# Mutating a minibinder against a HAD-IB family hydrolase

The target was a HAD-IB family hydrolase from Pseudoalteromonas.

Target sequence: MLSHIFDIDGTLTKSGHDLWFLTMQELCEPIAFKALVTEWEKKNKTYEHSYQLLVGTLKLLRDISNPEEQIFNTAKRLTLGLIDEQLVPAQAILTLRQSIRLCDLVVLNTANYSEAAKGFTAALLERDLISLSEYKKLVILATNTNWADYSAECFNMGDVKIHTYYRYLQREGYPVKVPDKAFVDDPLFNDASLANDALEVVVVDNAKNKDYVRKTGFERVFWY

Starting binder: MRRIFRRLRRRMRRRLRSFRLIRESFRYNPGYAEEYLELLEKAWSEYFSDEDLEEFIERLREAA

Here is the predicted structure of the unmutated complex.
Amino acid sequence: MLSHIFDIDGTLTKSGHDLWFLTMQELCEPIAFKALVTEWEKKNKTYEHSYQLLVGTLKLLRDISNPEEQIFNTAKRLTLGLIDEQLVPAQAILTLRQSIRLCDLVVLNTANYSEAAKGFTAALLERDLISLSEYKKLVILATNTNWADYSAECFNMGDVKIHTYYRYLQREGYPVKVPDKAFVDDPLFNDASLANDALEVVVVDNAKNKDYVRKTGFERVFWY
Amino acid sequence: MRRIFRRLRRRMRRRLRSFRLIRESFRYNPGYAEEYLELLEKAWSEYFSDEDLEEFIERLREAA
Repeated sequence: MLSHIFDIDGTLTKSGHDLWFLTMQELCEPIAFKALVTEWEKKNKTYEHSYQLLVGTLKLLRDISNPEEQIFNTAKRLTLGLIDEQLVPAQAILTLRQSIRLCDLVVLNTANYSEAAKGFTAALLERDLISLSEYKKLVILATNTNWADYSAECFNMGDVKIHTYYRYLQREGYPVKVPDKAFVDDPLFNDASLANDALEVVVVDNAKNKDYVRKTGFERVFWY
Repeated sequence: MRRIFRRLRRRMRRRLRSFRLIRESFRYNPGYAEEYLELLEKAWSEYFSDEDLEEFIERLREAA
């Protein structure tokens, strides 16, 4: 069983165009959301601080109707815009399609909401960047929310990312094995467990990570 | 095969040194700790002896 894992934000999109941030900025009350992000930016990068940002943002989402549908539609629309501005690199999509052709399993493993990740892949399909058969082969592992009470059932960041992958393998009857390859942009924090466990790791080198990625010894790519 | 094993051993030791992220995840997801350790043991069983793997899992459990 051959498997490849891709992060979305900063990996399949260019740095500085975080789909979670753009989607929440559109949907949340702007003053309250800016305050949450500003507070989060002052703190050390930890799972707890990122979880606090998630929880605070979920509280803001209580004020919109049909959050599942709005997140999906907004993320899709924003992704179509990113594609049109060449902020979803063609080389990233070619690599993703090569993995779909080569592998038994291709997973998009993201800290974003599952609804936003679905919006991202729907946009790829709408722009004919992937075929319908390729779209159907993609597995999405993402942050799952209980929309009845606006709580996170699973915040898919850090070590949770590899845990959700192993749970998926066990649930679907695959052998529970390390991933063969992982494509990531934040191998020391958000994607650390993928970078630790995958047999091969490719780091998408970008303006935000180039200095500390150089220290890791991982293979690097620049996707134009 | 030996290069893969050395690389994976080095990564596992690095994971132990960076355990703060694992501890935080266990705190917010307490049911994950034991399930995660079981799945980790299965996933890495092809690359480590039972003795080495038990040592790694025990250190992770102690930190949780």

All structures and binding effects here, however plausible, were predicted rather than measured.

## Round 1: p.Arg15Val + p.Arg27Phe + p.Leu40Phe + p.Ala43Leu

With these mutations in place, predicted binding was far worse than for the starting design, which remained the current lead. Binder Arg15 had formed salt bridges with target Asp159 and Asp197, and Arg27 with target Glu48. Binder Ala43 had rested against target Tyr166, Val176 and Lys177, while Leu40 made little contact. The variant could not be placed reliably, so lost charge pairing and crowding at position 43 were only possible causes.

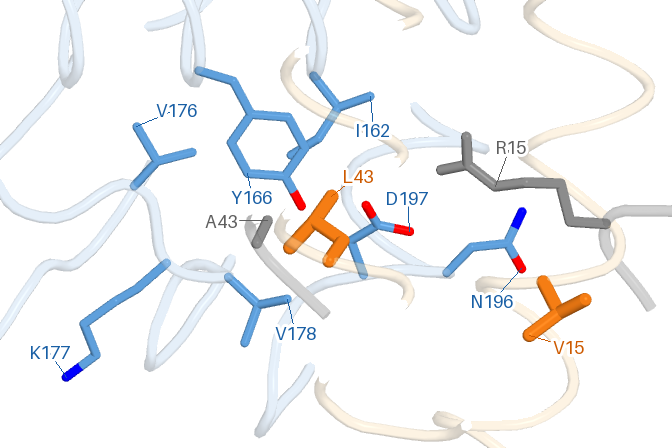
p.Ala43Leu and p.Arg15Val overlaid on the earlier pose near target Tyr166, Val176 and Asp197, with old side chains gray, new ones orange and target residues blue. Each close-up shows one of several predicted models, with close polar atoms joined by dashes; the description keeps to bonds found in a majority of the models.

## Round 2: p.Leu8Met

Given p.Leu8Met, predicted binding rose, and the variant became the current lead. In the binder's first helix, leucine had touched target Leu199; methionine also reached target Val178. The longer, flexible chain probably fitted this hydrophobic patch better, although binder Glu24 lost contacts with target Tyr47 and Glu48.

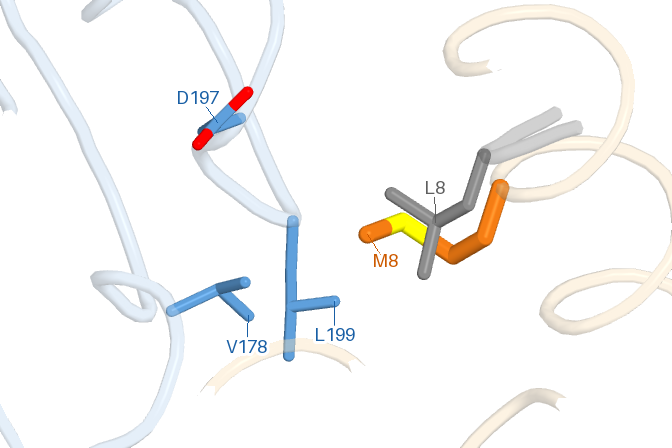
p.Leu8Met beside target Val178, Asp197 and Leu199.

## Round 3: p.Phe26Met

Computed affinity with p.Phe26Met was essentially unaltered, and the mutation was not kept. The ring had lain against target Asp159, whereas methionine found no lasting partner. Hydrogen bonds gained by binder Ile22 and Glu24 may have compensated.

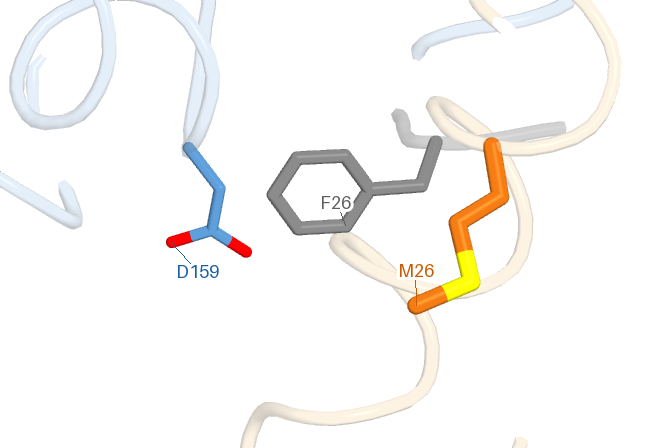
p.Phe26Met beside target Asp159.

## Round 4: p.Arg7Met + p.Trp44Phe

With this pair, the target was predicted to be engaged better than by the current lead, and both mutations were kept. Binder Met7 only grazed target Leu199, giving up arginine's hydrogen bond to that backbone. In the binder's second helix, Phe44 preserved tryptophan's packing against target Val178 and Asp197 without its hydrogen bond to Asp197. Binder Arg11 gained a bond to that aspartate's backbone, which may have helped, but neither mutation could be credited alone.

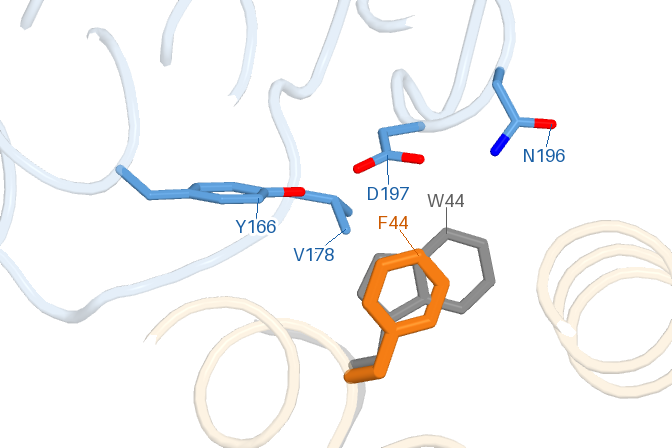
p.Trp44Phe near target Tyr166, Val178 and Asp197.

## Round 5: p.Leu39Ser

Modelled binding dropped with p.Leu39Ser, so leucine stayed. From the binder's second helix it had spanned target Tyr166, Arg167, Gln170 and Val176. Serine reached only Tyr166 and was probably too small and polar to cover that surface.

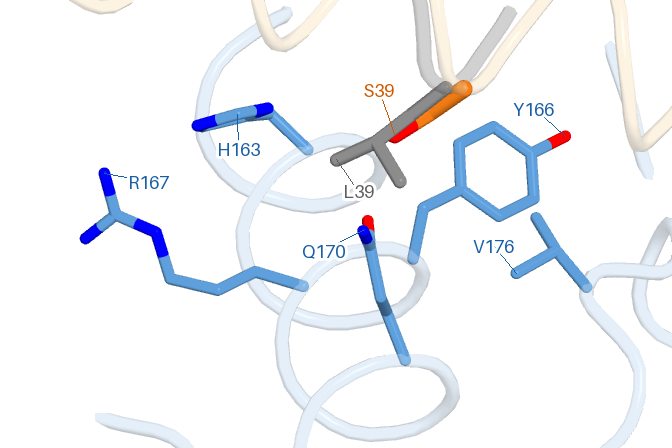
p.Leu39Ser facing target Tyr166, Arg167, Gln170 and Val176.

## Round 6: p.Arg11Ser

Predicted affinity was compromised by p.Arg11Ser, which was discarded. Arginine had hydrogen-bonded to the backbone of target Asn196, Asp197 and Ala198, a stretch serine scarcely reached. Arginine's length and multiple donors apparently mattered more than the contacts gained elsewhere.

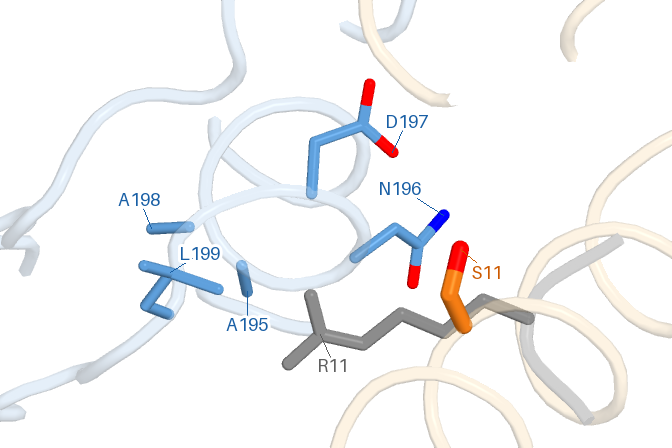
p.Arg11Ser alongside target Asn196, Asp197 and Ala198.

## Round 7: p.Phe44Leu

With p.Phe44Leu in place, modelled engagement was worse than for the current lead, and phenylalanine was retained. Its ring had pressed against target Val178 and Asp197, while leucine merely brushed Val178. Binder Met8 also lost its packing, suggesting that the ring supported the wider hydrophobic patch.

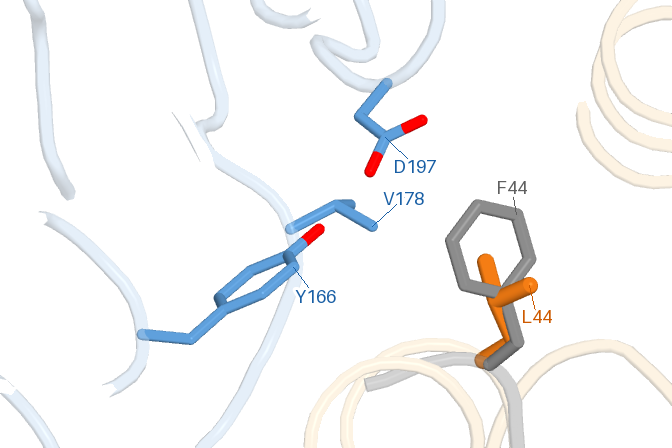
p.Phe44Leu near target Tyr166, Val178 and Asp197.

## Round 8: p.Met7Phe

Given p.Met7Phe, computed binding fell, and methionine stayed. Both side chains only skimmed target Leu199, so direct contacts did not explain the result. The loss of binder Arg11's hydrogen bond to the backbone of target Asp197 was a possible indirect cause.

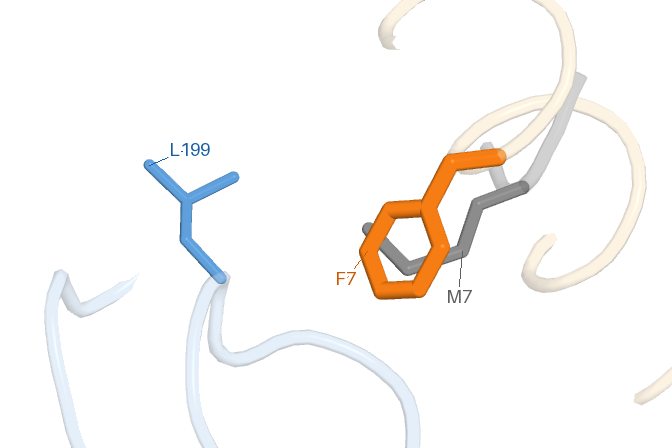
p.Met7Phe beside target Leu199.

## Round 9: p.Ala43Tyr

Expected affinity was severely compromised by p.Ala43Tyr, which was rejected. Alanine had nestled against target Tyr166, Val176 and Lys177; tyrosine retained only Val176. Binder Glu35 lost its hydrogen bond to target His163, and binder Leu39 lost part of its packing. The bulky ring probably displaced the helix from a close fit.

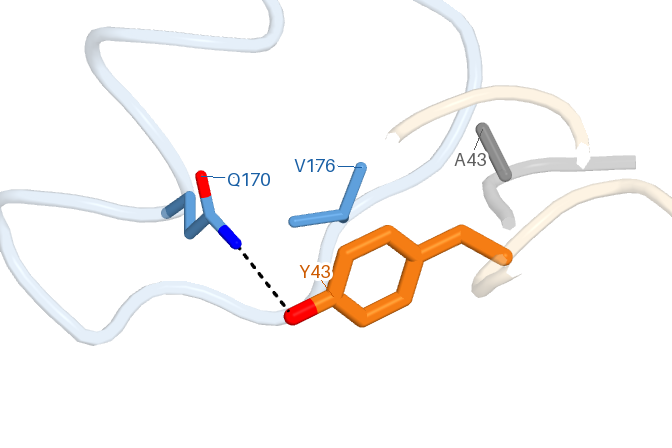
p.Ala43Tyr near target Gln170 and Val176, with the old binder overlaid on the new pose.

## Round 10: p.Arg15Lys

With p.Arg15Lys, the target was predicted to be engaged better, making this the current lead. Lysine preserved the salt bridge to target Asp197, so the local contact did not explain the gain. Elsewhere, binder Phe26 gained packing against target Asp159 and binder Asn29 switched its hydrogen bond from target Tyr47 to the Glu153 backbone, while other packing was lost.

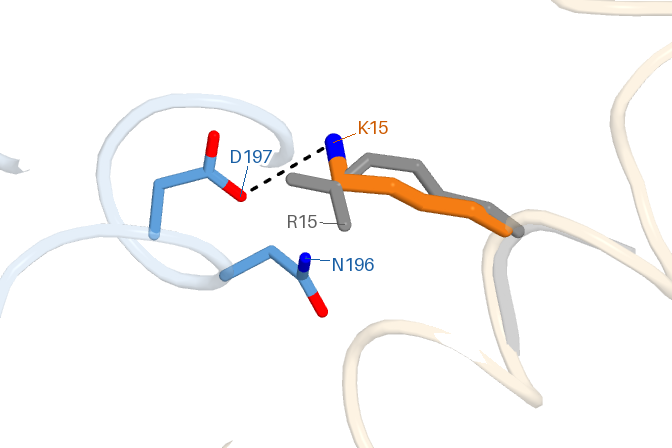
p.Arg15Lys beside target Asn196 and Asp197.

## Round 11: p.Ser25Asn + p.Phe44Tyr

Predicted binding dropped with this pair, and neither mutation was kept. Binder Ser25 had touched target Tyr47; asparagine also reached target Val160 and hydrogen-bonded to Asp159. Binder Tyr44 kept the ring's packing and added a hydrogen bond to target Asp197. However, the contacts just gained by binder Phe26 and Asn29 disappeared. The new bonds may not have repaid the cost of burying polar groups, though neither mutation was isolated.

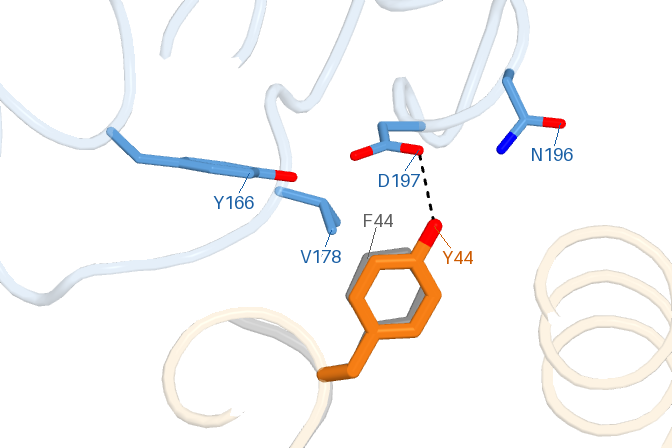
p.Phe44Tyr near target Val178, Asn196 and Asp197.

## Round 12: p.Tyr32His + p.Leu39Asp + p.Phe44Tyr + p.Phe48Val

Computed affinity for this set was heavily compromised, leaving the current lead unchanged. Binder His32 hydrogen-bonded to target His163 but lost tyrosine's hold on target Arg167. Binder Asp39 formed a salt bridge with that arginine while surrendering most of leucine's packing. Binder Tyr44 bonded to target Asp197 but left Val178, and binder position 48 stayed off the interface. Trading nonpolar packing for polar contacts was a plausible collective cause.

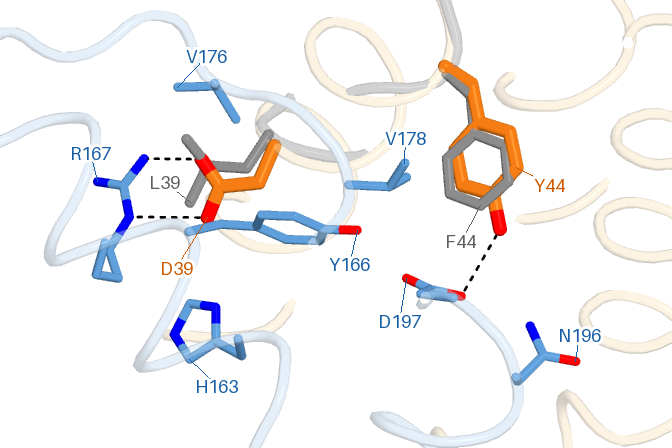
p.Leu39Asp and p.Phe44Tyr near target Tyr166, Arg167, Val178 and Asp197.

## Round 13: p.Leu21Arg + p.Ser25Gln + p.Asn29Phe + p.Leu40Ile

With these mutations, modelled engagement was better than for the current lead, and all were carried forward. In the binder's loop, Phe29 replaced a hydrogen bond to the backbone of target Glu153 with packing across target Tyr51 and Ala152 through Phe155, a partly aromatic surface suited to a ring. Binder Gln25 kept contact with target Tyr47 and added hydrogen bonds to the side chain and backbone of target Asp159. Binder Ile40 settled against target Tyr166, while position 21 had no stable partner before or after. The broader interface probably helped, but individual contributions were unresolved.

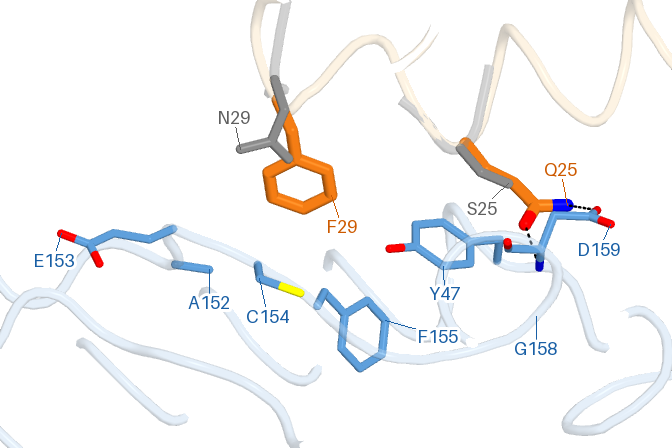
p.Asn29Phe and p.Ser25Gln near target Tyr47, Glu153, Phe155 and Asp159.

## Round 14: p.Glu54Gln + p.Ile57Phe

Given this pair, expected binding dropped, and both were discarded. These positions in the binder's third helix made no persistent target contact in either design, so the interface offered no explanation. An effect on the binder's own fold was possible.

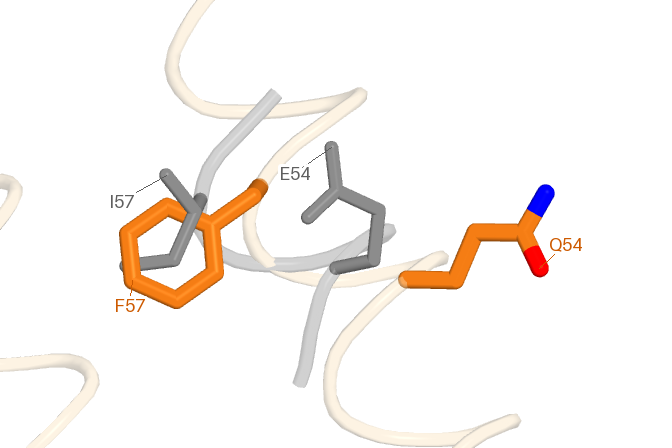
p.Glu54Gln and p.Ile57Phe, with no target residue near enough to draw.

## Round 15: p.Lys42Ala + p.Asp52Glu

Predicted affinity for this pair was about unaltered, and neither was adopted. Binder Ala42 touched target Val176 as lysine had, suggesting that the charged tip contributed little. Binder position 52 remained off the interface.

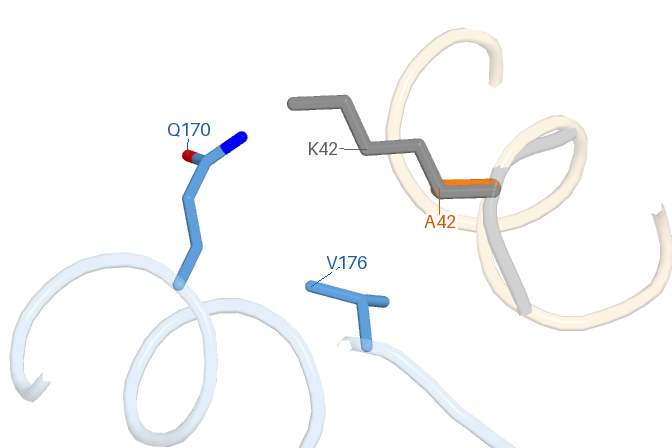
p.Lys42Ala beside target Gln170 and Val176.

## Round 16: p.Met8Lys + p.Tyr28Met + p.Phe29Arg + p.Ala43Ile

With this set, computed engagement was far worse than for the current lead, which was retained. No dependable binding arrangement emerged. Binder Met8 had contacted target Leu199, Tyr28 had lain against target Tyr47 and Tyr51, and Phe29 had covered the patch around target Phe155. Placing charges at packing sites, removing rings and enlarging binder Ala43 could each have contributed.

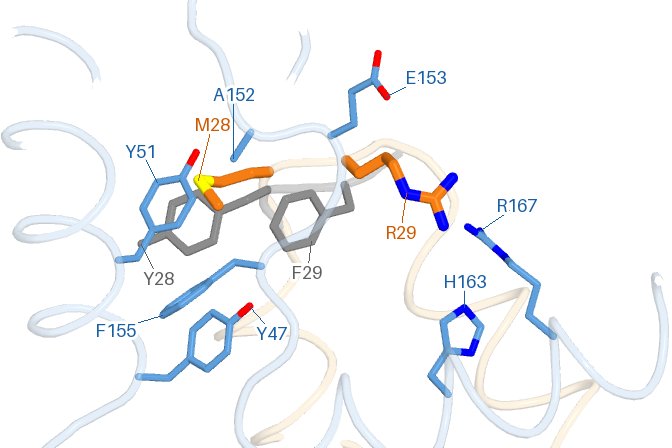
p.Phe29Arg and p.Tyr28Met overlaid on the earlier pose near target Tyr47, Tyr51 and Phe155.

## The resulting design and what the predictions favored

The best design came from round 13 and carried p.Arg7Met + p.Leu8Met + p.Arg15Lys + p.Leu21Arg + p.Ser25Gln + p.Asn29Phe + p.Leu40Ile + p.Trp44Phe. It was predicted to bind far better than the start, with a confidently modelled interface.

Final binder: MRRIFRMMRRRMRRKLRSFRRIREQFRYFPGYAEEYLELIEKAFSEYFSDEDLEEFIERLREAA

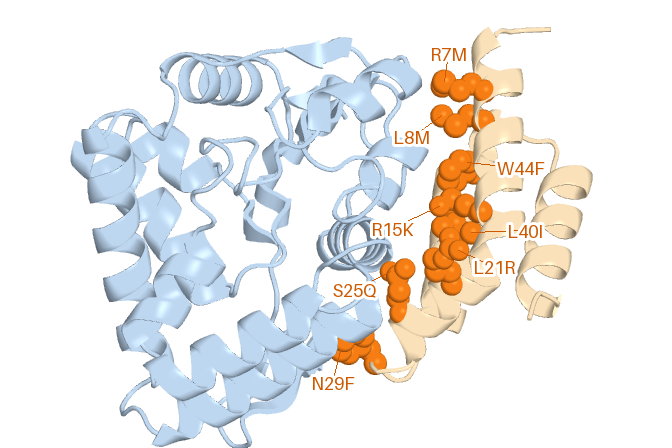
The final complex, with the target pale blue, the binder pale orange and side chains differing from the start as orange spheres.

On the binder's first helix, the predictions favored methionine at 8 for target Leu199, a long hydrogen-bond donor at 11 for the target's Asn196–Ala198 backbone, and lysine at 15 for target Asp197. On the second helix they favored hydrophobic leucine at 39 and small alanine at 43 against target Tyr166 and Val176, with phenylalanine at 44 against target Val178. Binder Tyr32 and Glu35 held target His163 and Arg167, though neither was tested alone. Polar Gln25, aromatic Phe29 and hydrophobic Ile40 in the binder were favored only as part of a group.

The predictions argued against bulk at binder position 43, short polar residues at 11 or 39, leucine at 44 and phenylalanine at 7. Added hydrogen bonds or salt bridges did not rescue variants that also gave up packing.